Minibinder variants against a Flavobacteriaceae O-methyltransferase

The target is an O-methyltransferase from Flavobacteriaceae, possibly one domain of the full protein.

Target sequence: MNIELKKAFLALYDTFKKEDAQKTNRLDKWRNIEPESAEFLSLLVKTKQAKRILELGTSNGFSTIWLAEAVSHHHGEIISIDIERERTNKAFENLKQFNLQSYVELLTYDAGQYLADTSLDFDLILLDAERSYYTGYWKNLERLLDQTESSLLVVDNVISHEAEVEEFINGIDENKFKKVILPIGAGLLLVSKQ

Starting design, a 79-residue minibinder: SDEKLQKAFIDAILFFGGPPSKDQKKAIEELTRYIKILKKILEDKEEDLDEDEKKILKKLIKYLEKKLEEAKEEDDDDD

All structures and binding outcomes here come from computation, and none is measured.

The starting design engages the target with helices 1 and 3. On helix 1, Q6 and F9 rest on target T47, and F9 also covers target L43 and L44. Binder I13 and F16 meet target L182, while L14 lies across the target's strands at K178, V180, L190 and S192.

Binder D50, in a loop, and D52, on helix 3, form salt bridges with target K6, and E53 forms one with target K46. All three acids sit near the like-charged target E39. Further along helix 3, I56 lies against target E39 and F40, K59 pairs with target E36, and L60 touches target I184.

Each variant is compared with the parent, the best design up to that point.

Variant 1. The swaps are I to V at position 13, E to I at position 53 and K to E at position 59. The predicted effect is strongly negative. No reliable pose emerges, so only the old contacts offer clues. Valine shortens the side chain on target L182, isoleucine cannot keep the salt bridge to target K46, and glutamate puts an acid where lysine paired with target E36. Any of these could contribute.

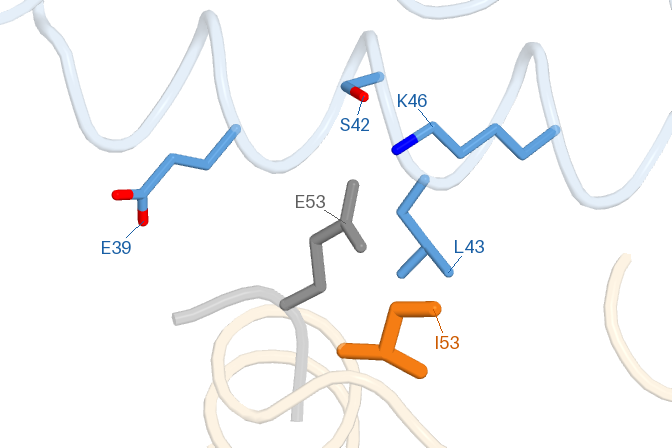
E to I at binder position 53 near target E39, S42, L43 and K46, with the old side chain gray, the new one orange and target residues blue. Each close-up shows one of several predicted models, with close polar atoms joined by dashes; the text counts only contacts that most of the models share.

Variant 2. With L to N at position 14 and I to V at position 56, the design ranks worse. Its placement is uncertain. Asparagine brings a polar amide to the partly hydrophobic patch around target V180 and L190, and valine has less reach toward target E39 and F40. Both plausibly weaken the packing.

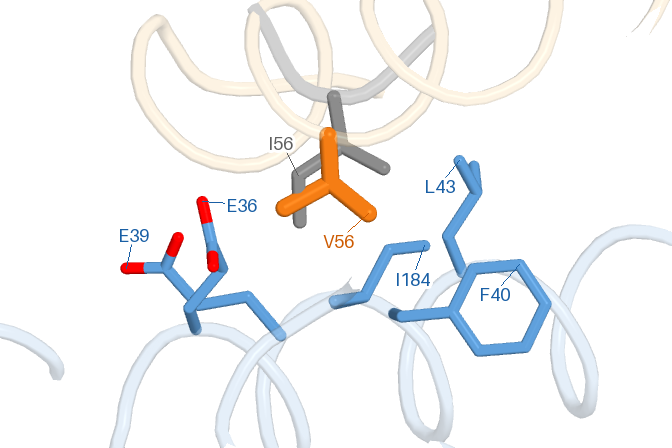
I to V at binder position 56, with target E36, E39, F40, L43 and I184.

Variant 3. Helix 1 takes Q to R at position 6, F to H at position 9 and I to K at position 10. Predicted affinity is lower, and the model cannot place the binder with confidence. In the parent, Q6 meets target T47, F9 covers target L43, L44 and T47, and I10 grazes L44. Histidine and lysine may be too polar for this leucine-rich surface.

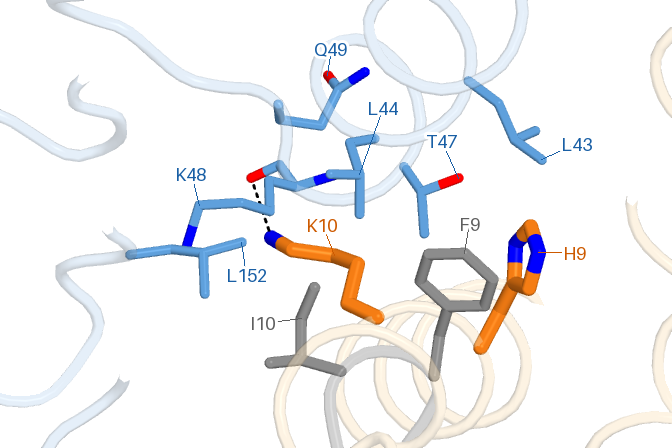
F to H at binder position 9 and I to K at position 10, with target L43, L44, T47 and K48.

Variant 4. Q to R at position 6 returns, now with D to E at position 48. The pair is predicted to be helpful. The longer arginine keeps the contact with target T47 and extends to target Q49, while binder I13 picks up target F40. Position 48, on helix 2, has no lasting contact before or after, so arginine is the likelier contributor, though it is not tested alone. Both swaps carry forward.

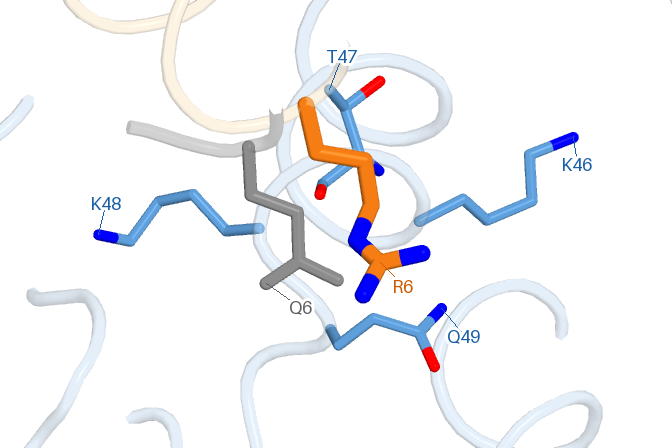
Q to R at binder position 6, with target K46, T47, K48 and Q49.

Variant 5. The swaps are I to V at position 41, K to M at position 45 and L to F at position 60. The result is far superior by the score. On helix 2, V41 now brushes target T47, and M45 settles against target K46 and T47, where the lysine had no stable contact. Methionine's flexible, uncharged chain probably suits the hydrocarbon stem of K46. F60 sits against target F40, which the parent's leucine only skims.

Elsewhere, binder R6 reaches target K48 and E48 gains a backbone hydrogen bond to target K46. Binder I13 lets go of target F40, and K59 of target E36 and P183. The credit cannot be divided, and all three swaps enter the parent.

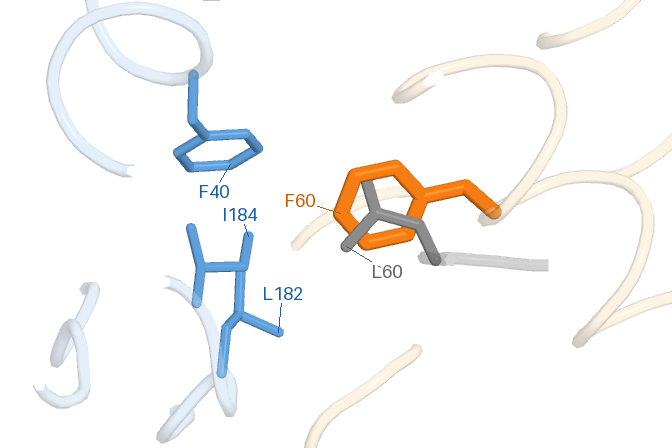
L to F at binder position 60, with target F40, L182 and I184.

Variant 6. F to W at position 16 and D to Y at position 52 are together predicted to be very harmful. Tryptophan keeps target L182 and adds I184. Tyrosine still leans on target E39 but gives up the salt bridge to target K6, and binder M45 and E48 both lose target K46. The lost charge pair may outweigh the added hydrophobic contact.

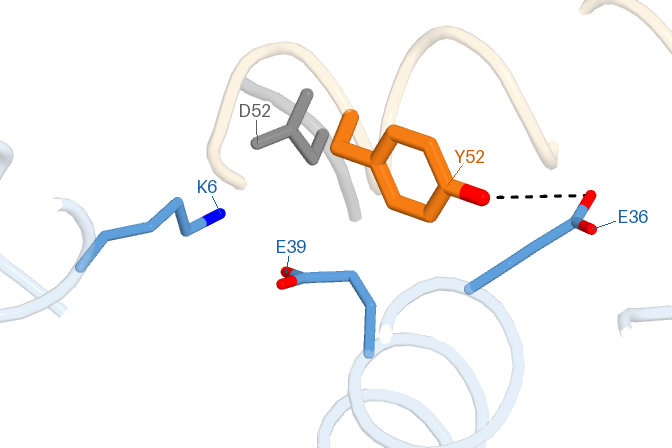
D to Y at binder position 52, with target K6, E36 and E39.

Variant 7. This combines M to E at position 45, E to L at position 53 and F to L at position 60. It ranks much worse and yields no dependable pose. The swaps replace the methionine on target K46 and T47 and the ring on target F40. They also remove E53, which in the parent both hydrogen-bonds to target S42 and pairs with K46. Leucine can do neither.

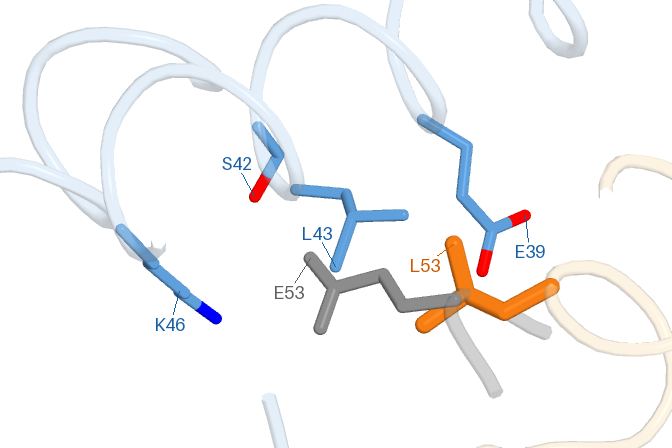
E to L at binder position 53, with target E39, S42, L43 and K46.

Variant 8. For D to E at position 52 and F to Y at position 60, the predicted effect is negative. Tyrosine stays on target F40. Glutamate stays against target E39 but loses the salt bridge to target K6 despite having the same charge. Side-chain length therefore seems to matter at position 52, although tyrosine's added hydroxyl could also carry a cost.

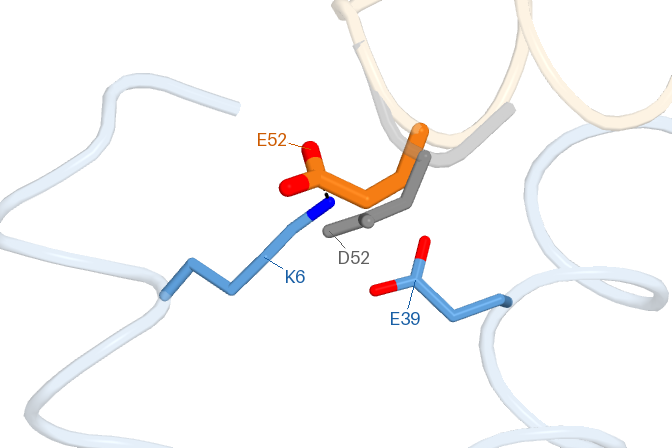
D to E at binder position 52, with target K6 and E39.

Variant 9. Helix 3 receives I to A at position 56 and F to L at position 60, and predicted affinity is much lower. The parent's I56 spans target E39, F40 and L43, and its F60 also covers F40. Neither smaller replacement holds a contact. Binder L14 gains target V180, but this apparently does not make up for uncovering the hydrophobic patch around F40.

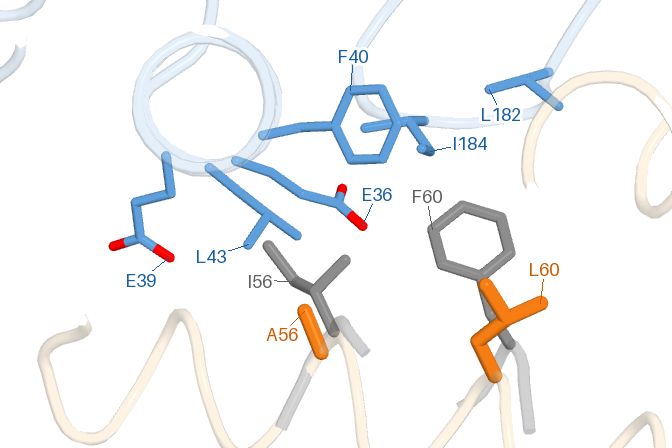
I to A at binder position 56 and F to L at position 60, with target E39, F40, L43 and I184.

Variant 10. With R to N at position 6 and D to S at position 52, the design is inferior by the score. Asparagine touches target K48 and hydrogen-bonds to its backbone, but drops T47 and Q49. Serine trades the salt bridge with target K6 for a hydrogen bond. The binder's acids no longer crowd target E39, yet that relief seems too small to cover the losses.

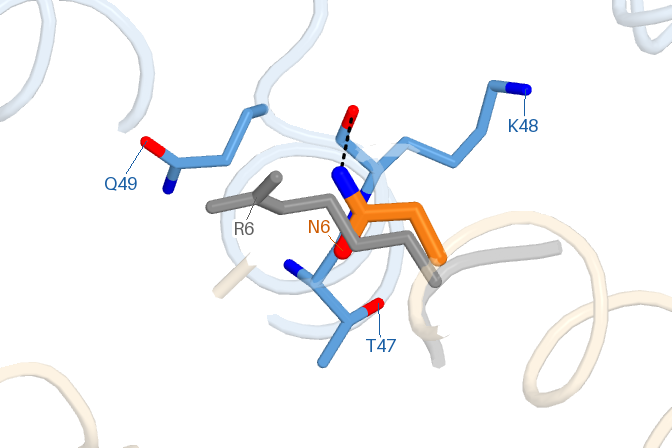
R to N at binder position 6, with target T47, K48 and Q49.

Variant 11. The swaps are R to E at position 6, I to V at position 13 and I to F at position 56. They are predicted to be strongly harmful. Glutamate forms a salt bridge with target K48 but leaves T47 and Q49. Valine meets target L182 and L190 more firmly than isoleucine does. Phenylalanine only skims target F40 and L43, and binder E48 and L49 lose target K46. The ring may fit poorly where the branched isoleucine sat.

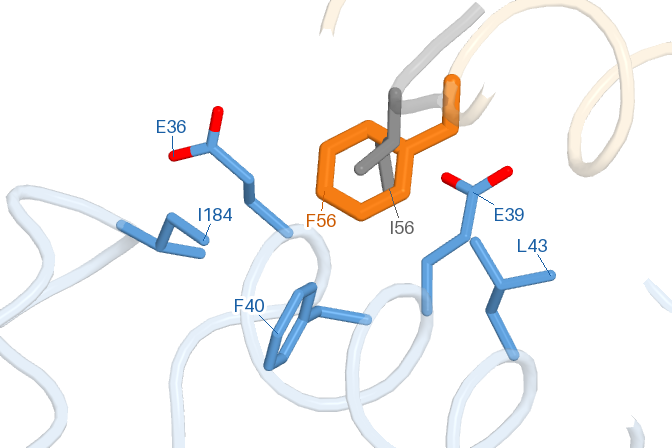
I to F at binder position 56, with target E39, F40 and L43.

Variant 12. R to K at position 6 comes with E to I at position 53. Predicted affinity is far lower, with no trustworthy pose. Lysine keeps the charge but lacks the broad guanidinium tip of the arginine that spanned target T47 to Q49. Isoleucine removes the polar links to target S42 and K46. As in variants 1 and 7, a hydrophobic residue at 53 accompanies an uncertain pose, though always alongside other swaps.

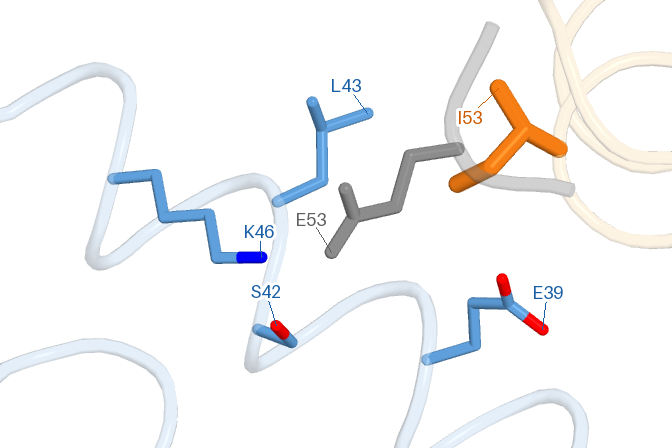
E to I at binder position 53, with target E39, S42, L43 and K46.

Variant 13. R to E at position 6, I to A at position 10 and E to D at position 48 leave the design ranking far worse. The binder adopts a different pose. Positions 6 and 10, which both rested on target K48, lose their contacts. Binder D48 leaves target K46, hydrogen-bonds backbone to backbone with target M1, and touches target H73. Losing the helix 1 contacts may be what lets the binder move.

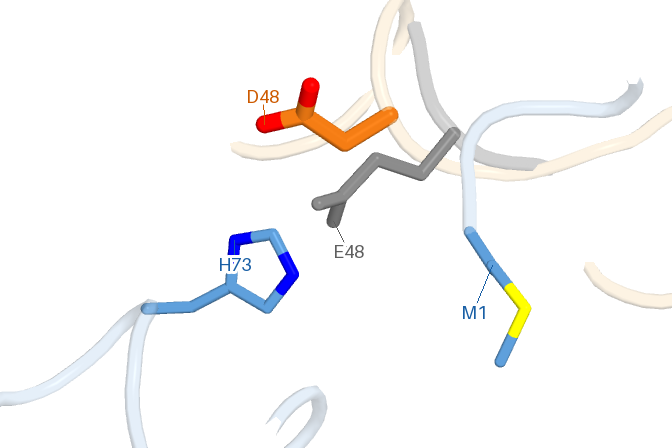
E to D at binder position 48, with target M1 and H73 and the old binder laid onto the new pose.

Variant 14. The swaps are E to D at position 48 and D to L at position 50, and the predicted effect is large and negative. Leucine touches target M1 but cannot keep the salt bridge to target K6. D48 only grazes target K46 and loses the backbone hydrogen bond. Binder M45 and L49 also lose K46, and E53 no longer rests on target S42, which suggests the whole region around the binder's loop loosens.

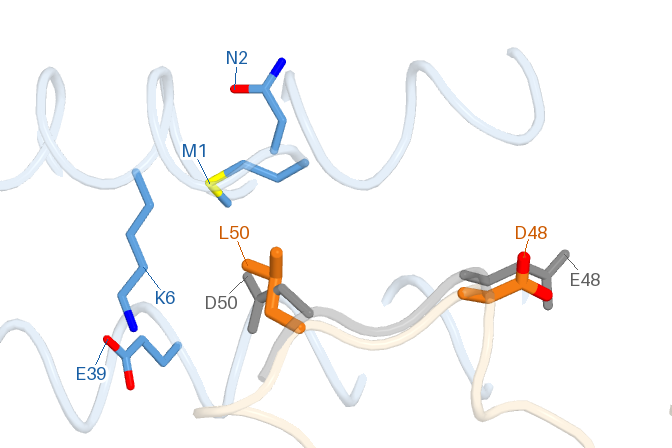
D to L at binder position 50 and E to D at position 48, with target M1, N2, K6 and E39.

Variant 15. Helix 1 takes R to T at position 6, I to Y at position 10 and L to Y at position 14. The variant is far inferior by the score. Threonine hydrogen-bonds to the backbone of target T47 and keeps K48, but loses Q49. Y10 extends from target K48 to L44 and L152, bonding to the L44 backbone. Y14 adds target K179, V180 and S192, with hydrogen bonds to S192. These richer contacts do not explain the outcome.

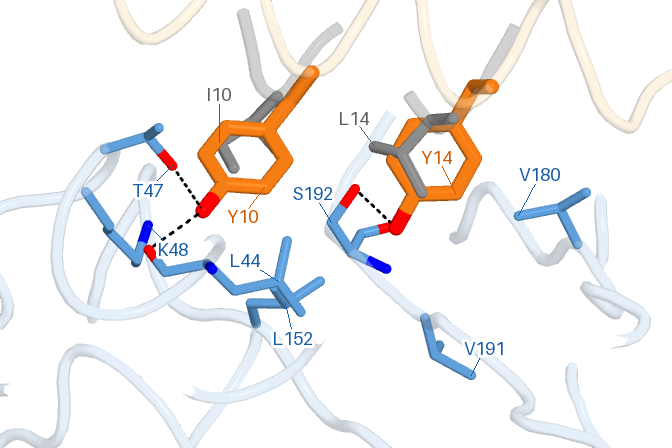
L to Y at binder position 14 and I to Y at position 10, with target L44, K48, L152, V180 and S192.

Variant 16. With F to S at position 15 and K to R at position 59, predicted affinity is higher. Position 15 has no stable target contact in either form. Arginine makes the salt bridge to target E36 that lysine has lacked since variant 5, and binder F60 adds target I184. Arginine's reach probably helps, although an indirect effect of serine is possible. Both swaps are kept.

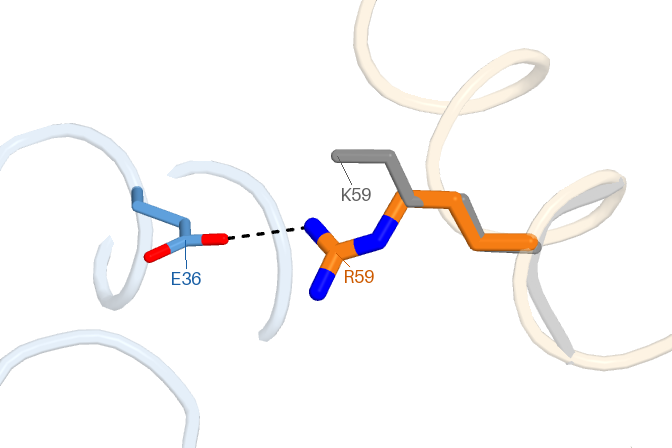
K to R at binder position 59, with target E36.

Variant 17. L to Y at position 14 is paired with R to Q at position 59, and the design ranks worse. Tyrosine again spreads over the target's strands and hydrogen-bonds to S192. Binder D11 gains a salt bridge with target K178, and I13 settles on target L182. Neutral glutamine, however, loses target E36. That loss may explain the drop, but tyrosine could share the blame, since it also appears in variant 15.

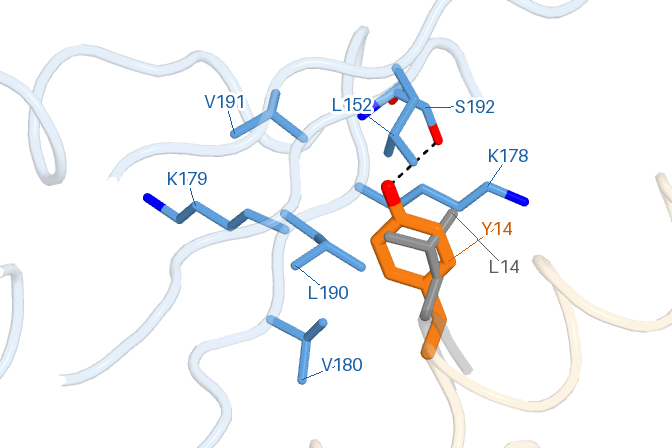
L to Y at binder position 14, with target K178, K179, V180, L190 and S192.

The best design overall is variant 16, which ranks far better than the start and has a confidently predicted interface. It carries R6 and E48 from variant 4, V41, M45 and F60 from variant 5, and its own S15 and R59.

Final sequence: SDEKLRKAFIDAILSFGGPPSKDQKKAIEELTRYIKILKKVLEDMEEELDEDEKKILKRFIKYLEKKLEEAKEEDDDDD

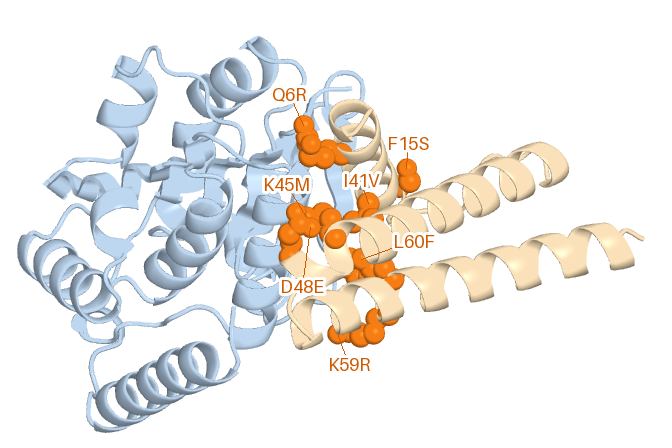
The whole final complex, with the target pale blue, the binder pale orange and side chains that differ from the start as orange spheres.

No swap is tested alone, so advice on single positions is inference. The predictions favor hydrophobic cover along the target helix from F40 to T47: binder F60 on F40, I56 on F40 and L43, and M45 and F9 on T47. Binder R6 extends this cover to target Q49. I10, L14 and F16 supply nonpolar contact with the target's strands.

Around that core, the predictions favor matched charges: aspartates at binder positions 50 and 52 for target K6, glutamate at 53 for target S42 and K46, and arginine at 59 for target E36. Glutamate at 48 is also present in the designs that bond to target K46 through the backbone.

They disfavor removing those charges, lengthening D52, shrinking F60, replacing R6, and making I56 smaller or aromatic. Larger aromatics at binder positions 10, 14 and 16 add contacts but appear only in variants that rank worse, so extra contact alone is a poor guide to predicted affinity for this target.